A tyrosine on a helix of the target, Immunity protein 30 domain-containing protein from Barnesiella, meets side chains from both helices of a 65-residue minibinder. Around it lies a mixed surface of nonpolar, polar and charged residues.

Target sequence: MNNELKKILSSDTDGLLTYEYIANHMGTCDDDMPALADNIIRVDLTGQITVSAALYLHATGPDKYKDIIDKLIAASLQKDREHKYIVDLLPGIWGEDYKSHVEELNRASDNFRRIYKRIYSNDII

Starting binder: NERIKIYKKLIKIAKKQIKLFKKRAKRFKKEGKDSKEIKFLERLIKRFEKYIEELKEKIEEEEKQ

Here is the predicted structure of the unmutated complex.
């Protein structure tokens, strides 16, 4: 782990610096990606950066970063109780047409099921 | 050129992130959310816009070689 990375991990107070580091080093920071994701989870209190990082990693390499993306999504559910940010995960991870595939997605993904239920708990189907 | 292809892909992804942040900010404004969270989103948008400009500069540098 280089000195620039160590400074970011120790000085980042809300996840923005860590998220910015990921964006600036995409393709060259894969060995550090677990530590970067863990740092976002540690310092991001609201879930805004946690959700945004999950979406960014999914857009870049959905299979490559699958485990890290799943970890970030699960953490965002703990942080974002008012679902200010996790609403963006549904179209971002599972497609803009996710409502056409709810039964299939509910069976295939615990993360989808939990997010969908939280957001649409008042829509009894 | 492989480097140019990578930079163009990163620009496309960064533009998707900006679109997401703008949509989120628009939602928060309609819901009367705290201006602190809207200002944070505006800061994110500016940082990704700057990142896109840096990537465009890298493409121009590669095209001059």
């Amino acid at each position: 782990m280089n000195n620039e990375l160590k400074k970011i991990l120790s000085s980042d107070t809300d996840g923005l610096l860590t998220y910015e580091y990921i964006a600036n080093h995409m393709g060259t920071c894969d060995d550090d990606m677990p530590a970067l994701a863990d740092n976002i989870i540690r310092v991001d209190l609201t879930g805004q950066i946690t959700v945004s990082a999950a979406l960014y990693l999914h857009a870049t390499g959905p299979d490559k970063y699958k485990d890290i993306i799943d970890k970030l999504i699960a953490a965002s559910l703990q942080k974002d109780r008012e679902h200010k940010y996790i609403v963006d995960l549904l179209p971002g991870i599972w497609g803009e047409d996710y409502k056409s595939h709810v039964e299939e997605l509910n069976r295939a993904s615990d993360n989808f099921r939990r997010i969908y239920k939280r957001i649409y708990s008042n829509d009894i189907i | 050129n492989e480097r140019i292809k990578i930079y163009k892909k990163l620009i496309k992804i960064a533009k998707k992130q900006i679109k997401l942040f703008k949509k989120r900010a628009k939602r928060f404004k309609k819901e009367g959310k705290d201006s602190k969270e809207i200002k944070f989103l505006e800061r994110l948008i500016k940082r990704f816009e700057k990142y896109i400009e840096e990537l465009k500069e890298k493409i121009e540098e590669e095209e001059k070689q």

All structures and binding outcomes here are computed, and none has been checked by experiment. Each step mutates the parent sequence, meaning the best binder so far, and is compared with it.

## Step 1: p.Phe21Asn

Phe21, on the binder's first helix, rests against that tyrosine, target Tyr19, and against Ser52. According to the prediction, the p.Phe21Asn variant binds the target worse than the parent sequence. It has no reliable pose, but a small polar amide presumably cannot cover the surface that the ring does.

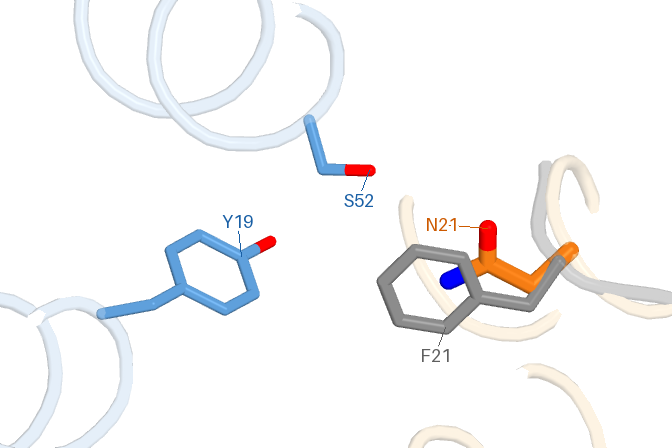
Close-up of p.Phe21Asn laid onto the parent pose, with the old side chain gray, the new one orange and target Tyr19 and Ser52 blue. Here and below, any dashes link polar atoms that lie close in one sampled model; the text follows the consensus of the predictions, so the two can differ.

## Step 2: p.Arg47His

On the binder's second helix, Arg47 lies against target Glu20 and forms a salt bridge with it. According to the structural model, p.Arg47His decreases binding. The new contacts are uncertain; histidine may give up the charge pair without supplying enough packing in exchange.

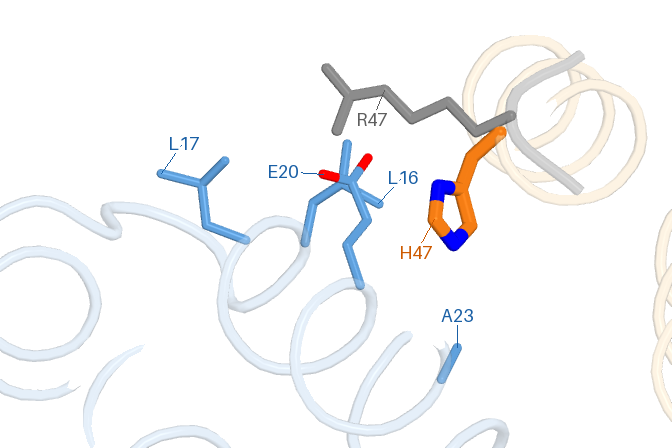
The p.Arg47His mutation beside target Leu16, Leu17, Glu20 and Ala23.

## Step 3: p.Arg24His

First-helix Arg24 hydrogen-bonds to target Ser52, leans on Tyr85 and pairs with the charge of Asp88. Carrying p.Arg24His, the binder is predicted to be impaired in binding. No dependable pose emerges, though histidine is plausibly too short to span these partners.

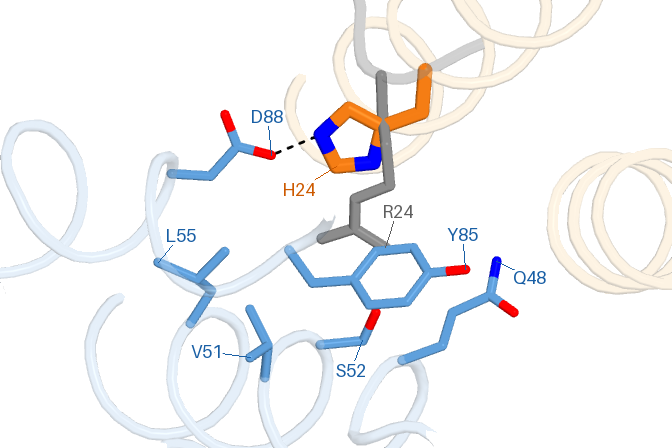
The p.Arg24His mutation among target Gln48, Ser52, Tyr85 and Asp88.

## Step 4: p.Arg24Asn

The same arginine, linking target Ser52, Tyr85 and Asp88, now becomes a neutral amide. Judging by the model, p.Arg24Asn probably impairs binding. This complex is also poorly defined. Asparagine can form hydrogen bonds but, like histidine, may lack the reach and surface area needed here.

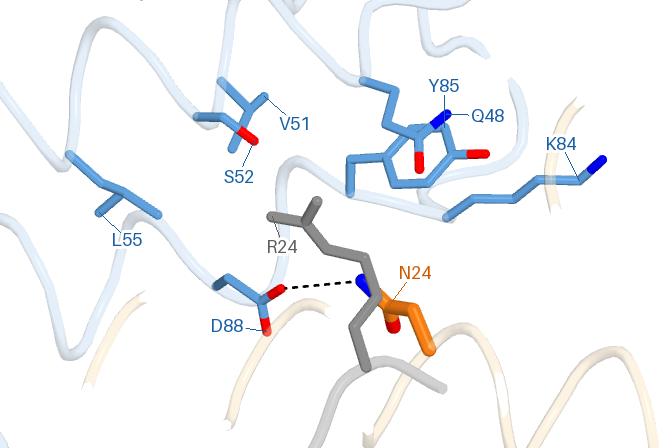
The p.Arg24Asn mutation with target Ser52, Lys84, Tyr85 and Asp88.

## Step 5: p.Arg27Met

A turn farther along, binder Arg27 hydrogen-bonds to the backbone of target Lys84 and forms a salt bridge with Asp88. In silico, the affinity of the p.Arg27Met variant declines. Its placement is unreliable, but a likely reason is that methionine, though long and flexible, offers neither a charge nor a hydrogen-bond donor.

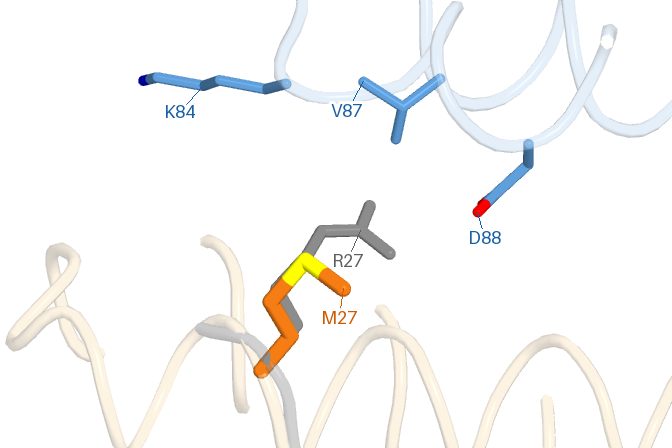
The p.Arg27Met variant laid onto the parent pose, near target Lys84, Val87 and Asp88.

## Step 6: p.Phe28His

Phe28, late in the first helix, covers target loop residues Lys84 and Tyr85. The prediction has the p.Phe28His variant binding less well than the parent sequence. Without a trustworthy pose, we can only infer that a smaller, more polar ring is a poorer partner for the lysine's carbon chain and the tyrosine.

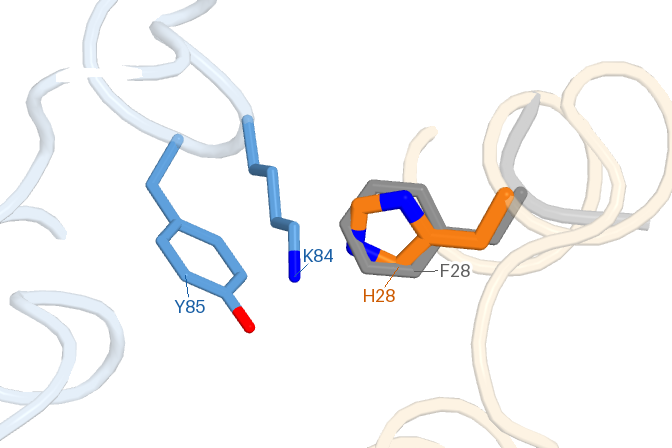
The p.Phe28His variant overlaid on the parent pose, with target Lys84 and Tyr85.

## Step 7: p.Leu20Lys

First-helix Leu20 sits against target Leu55 and Asp88, one nonpolar and one acidic. In the structural model, p.Leu20Lys decreases binding. The lysine's contacts cannot be assigned, but the cost of partly burying a charge beside Leu55 may outweigh any attraction to Asp88.

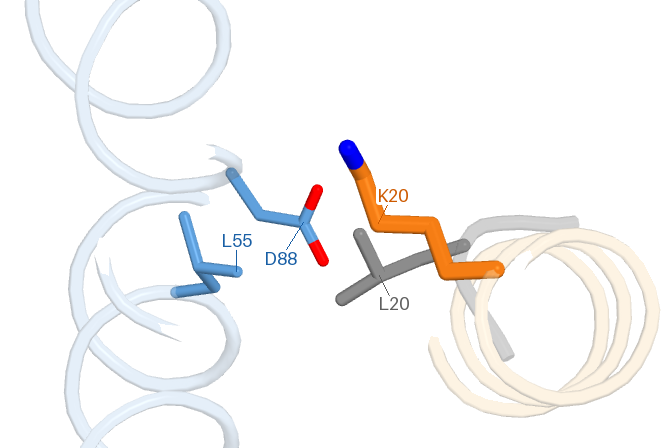
The p.Leu20Lys mutation next to target Leu55 and Asp88.

## Step 8: p.Leu44Lys

Second-helix Leu44 nestles among target Leu16, Tyr19 and Ile49. With p.Leu44Lys, the binder is impaired in predicted binding. The model settles on no clear arrangement; this hydrophobic patch probably cannot compensate a lysine for losing its surrounding water. The starting binder is still the parent sequence.

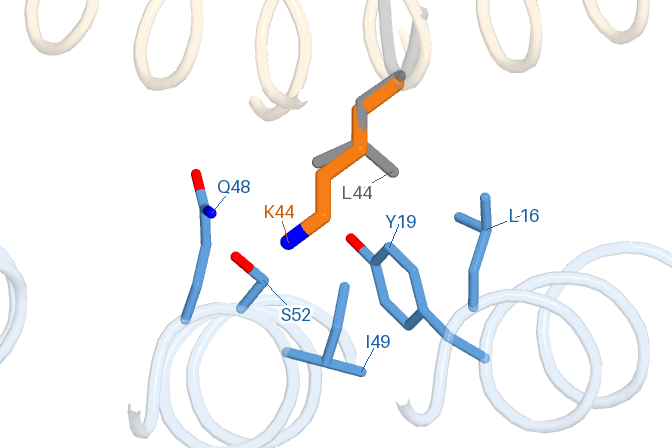
The p.Leu44Lys variant laid onto the parent pose, among target Leu16, Tyr19 and Ile49.

## Step 9: p.Ile13Val

First-helix Ile13 touches target Tyr56, Ala59 and Thr60. By the computed comparison, p.Ile13Val probably improves binding, and it enters the parent sequence. Valine keeps Tyr56 and Ala59 but lets go of Thr60, whose backbone now accepts a hydrogen bond from binder Lys9. Trimming one carbon may let the helix settle more comfortably while keeping the contact nonpolar.

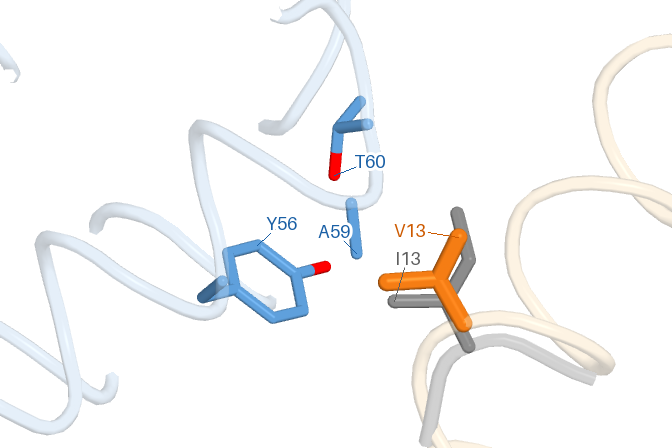
The p.Ile13Val mutation facing target Tyr56, Ala59 and Thr60.

## Step 10: p.Gln17Leu

Gln17, midway along the first helix, hydrogen-bonds to target Tyr19 and the Ser52 backbone while resting on Tyr56. In silico, the affinity of the p.Gln17Leu variant falls below that of the parent sequence. Leucine contacts target Leu55 and Tyr56 but makes no hydrogen bonds. The added packing apparently does not repay their loss.

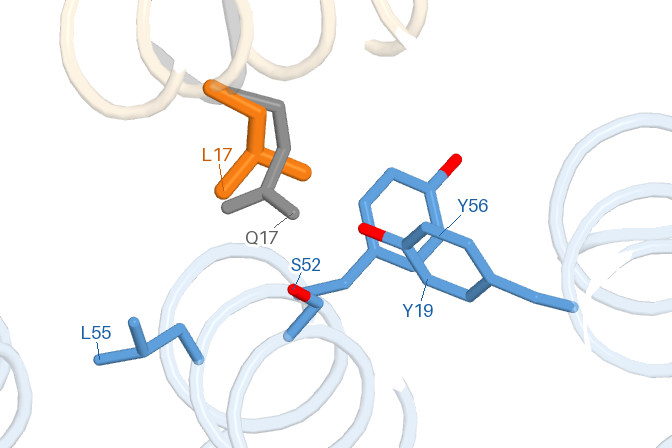
The p.Gln17Leu mutation among target Tyr19, Ser52, Leu55 and Tyr56.

## Step 11: p.Glu37Lys

Early in the second helix, Glu37 lies against target Lys84 in a salt bridge. According to the prediction, the p.Glu37Lys variant binds far worse than the parent sequence. No credible pose is available, but the charge reversal likely turns attraction into repulsion.

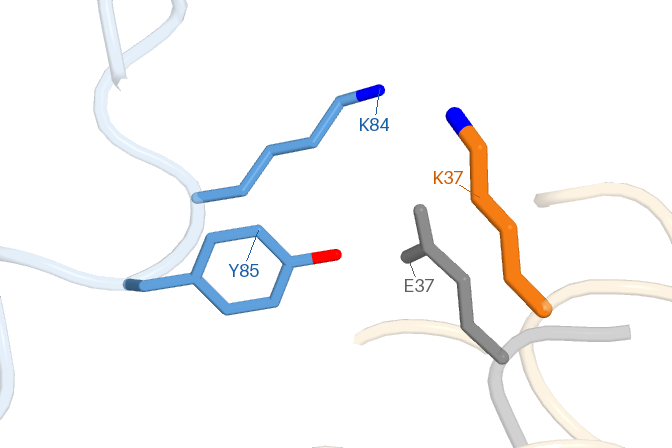
The p.Glu37Lys mutation beside target Lys84 and Tyr85.

## Step 12: p.Gln17Lys

Lysine now replaces binder Gln17, the neighbor of target Tyr56 and hydrogen-bond partner of Tyr19 and the Ser52 backbone. According to the structural model, p.Gln17Lys greatly decreases binding. The geometry is unresolved. An amide both donates and accepts hydrogen bonds, whereas lysine only donates, and it probably brings an unpaired charge into the interface.

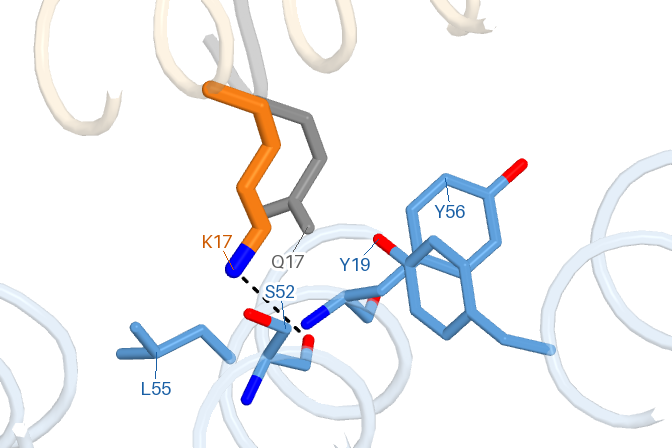
The p.Gln17Lys mutation with target Tyr19, Ser52, Leu55 and Tyr56.

## Step 13: p.Arg47Phe

In the current parent sequence, Arg47 contacts target Leu16 and Glu20, forming a salt bridge with the latter. Carrying p.Arg47Phe, the binder is greatly improved in predicted binding, and the mutation is kept.

The ring lies across target Glu20, Ala23 and Asn24, while binder Arg43 takes over both the Leu16 contact and the Glu20 salt bridge. Binder Tyr51 leaves target Asn24 and gains a hydrogen bond to Tyr56. Phenylalanine seems to provide nonpolar packing that histidine cannot, at little cost because a neighbor preserves the charge pair.

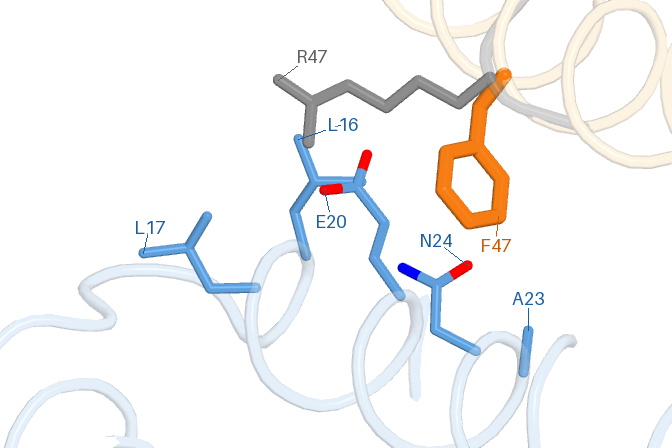
The p.Arg47Phe mutation near target Leu16, Glu20, Ala23 and Asn24.

## Step 14: p.Ile6Phe/p.Lys9Leu

Near the start of the first helix, Ile6 has no consistent partner, and Lys9 hydrogen-bonds to the backbone of target Thr60. As modelled, p.Ile6Phe/p.Lys9Leu probably improves binding, and both mutations join the parent sequence. Phe6 reaches target loop residues Met26 and Gly27, while Leu9 loses the hydrogen bond and only grazes Ala59 and Thr60. The new loop contact may help, but this step cannot separate the two contributions.

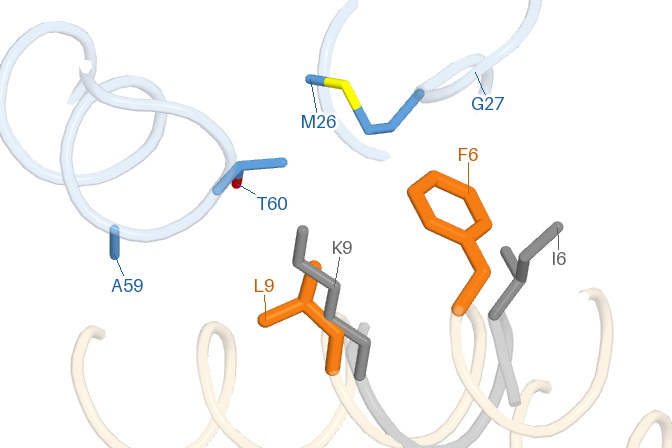
The p.Ile6Phe/p.Lys9Leu mutations with target Met26, Gly27, Ala59 and Thr60.

## Step 15: p.Gln17Thr/p.Phe28Leu

Binder Gln17 still engages target Tyr19, Ser52 and Tyr56, and binder Phe28 covers Lys84 and Tyr85. In silico, the affinity of the p.Gln17Thr/p.Phe28Leu variant declines. Thr17 merely brushes Tyr19 and Tyr56, and Leu28 hardly reaches the loop. Elsewhere some packing is gained and some lost, and a salt bridge from binder Lys23 to target Glu96 disappears. Both replacements look too short, although neither can be blamed alone.

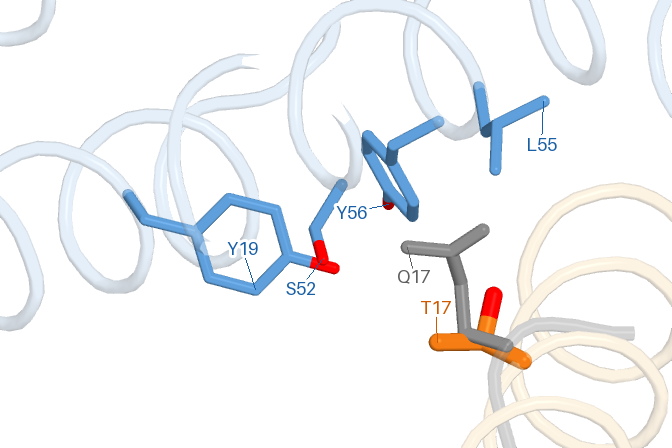
The p.Gln17Thr mutation among target Tyr19, Ser52, Leu55 and Tyr56.

## Step 16: p.Arg24Trp/p.Asp34Asn

Binder Arg24 now hydrogen-bonds to target Gln48 and Ser52, besides touching Tyr85 and pairing with Asp88. Asp34, in the binder's loop, makes no lasting contact. According to the prediction, the p.Arg24Trp/p.Asp34Asn variant binds about as well as the parent sequence, which stays unchanged.

Trp24 fits against target Gln48, Val51 and Tyr85 and hydrogen-bonds to Asp88, while Asn34 bonds to Lys84. Among other shifts, binder Lys23 pairs with Asp88, but binder Gln17, Leu20 and Phe21 lose their respective contacts with the Ser52 backbone, Leu55 and Tyr19. Tryptophan may have the reach that histidine and asparagine lack, though Asn34 could be masking a cost.

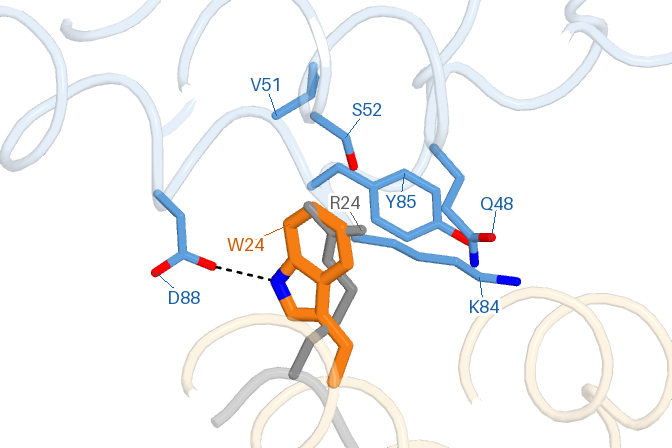
The p.Arg24Trp mutation with target Gln48, Val51, Tyr85 and Asp88.

## Step 17: p.Phe6Met

Binder Phe6 rests on target Met26 and Gly27. According to the structural model, p.Phe6Met leaves binding essentially unaffected, and the parent sequence keeps phenylalanine. Methionine retains only the Met26 contact, suggesting that a nonpolar side chain long enough to reach it suffices.

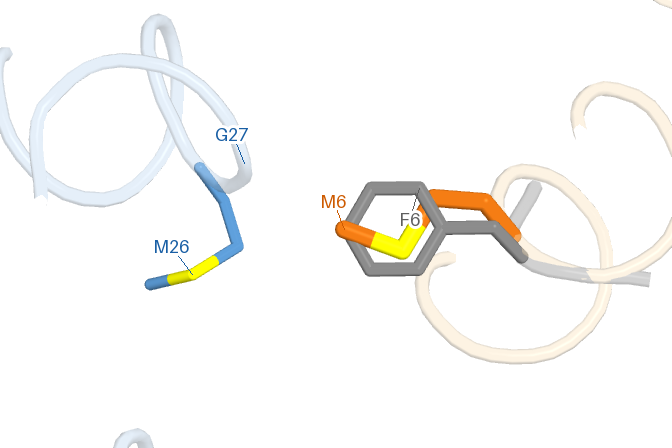
The p.Phe6Met mutation beside target Met26 and Gly27.

## The resulting binder

The best design comes from step 14 and carries p.Ile6Phe/p.Lys9Leu/p.Ile13Val/p.Arg47Phe. It is predicted to bind far better than the starting binder, through a confidently modelled interface.

Final sequence: NERIKFYKLLIKVAKKQIKLFKKRAKRFKKEGKDSKEIKFLERLIKFFEKYIEELKEKIEEEEKQ

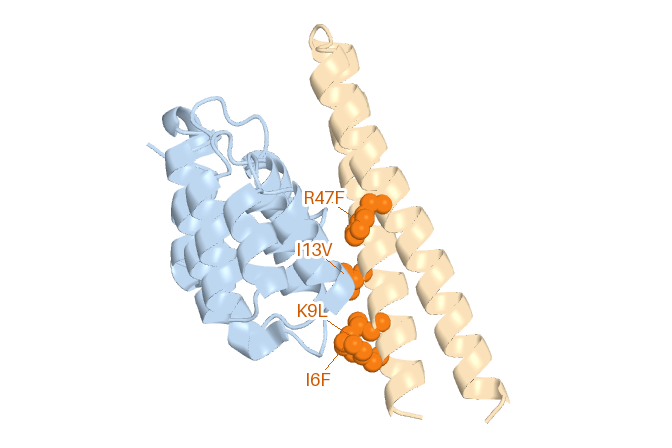
The whole final complex, with the target pale blue, the binder pale orange and side chains that differ from the start as orange spheres.

At the center of this site, the predictions favor hydrophobic binder residues around a hydrogen-bonding amide. Phe21 and Leu44 cover target Tyr19, Leu20 meets Leu55, and Gln17 bonds to Tyr19 and the Ser52 backbone. Binder Leu10, Phe40, Phe48 and Tyr51 add packing, although no step tests them.

Around target Lys84, Tyr85 and Asp88, the predictions favor reach and complementary charge, supplied by binder Arg24, Arg27, Phe28 and Glu37. Tryptophan at 24 is tolerated, at least alongside Asn34. Elsewhere they favor phenylalanine at 47 with Arg43 serving target Glu20, a compact valine at 13, and phenylalanine or methionine at 6, both tried with Leu9.

They argue against lysine at binder positions 17, 20, 37 and 44, against giving up the hydrogen bonds at 17 and 27, and against smaller polar replacements at 21, 24, 28 and 47.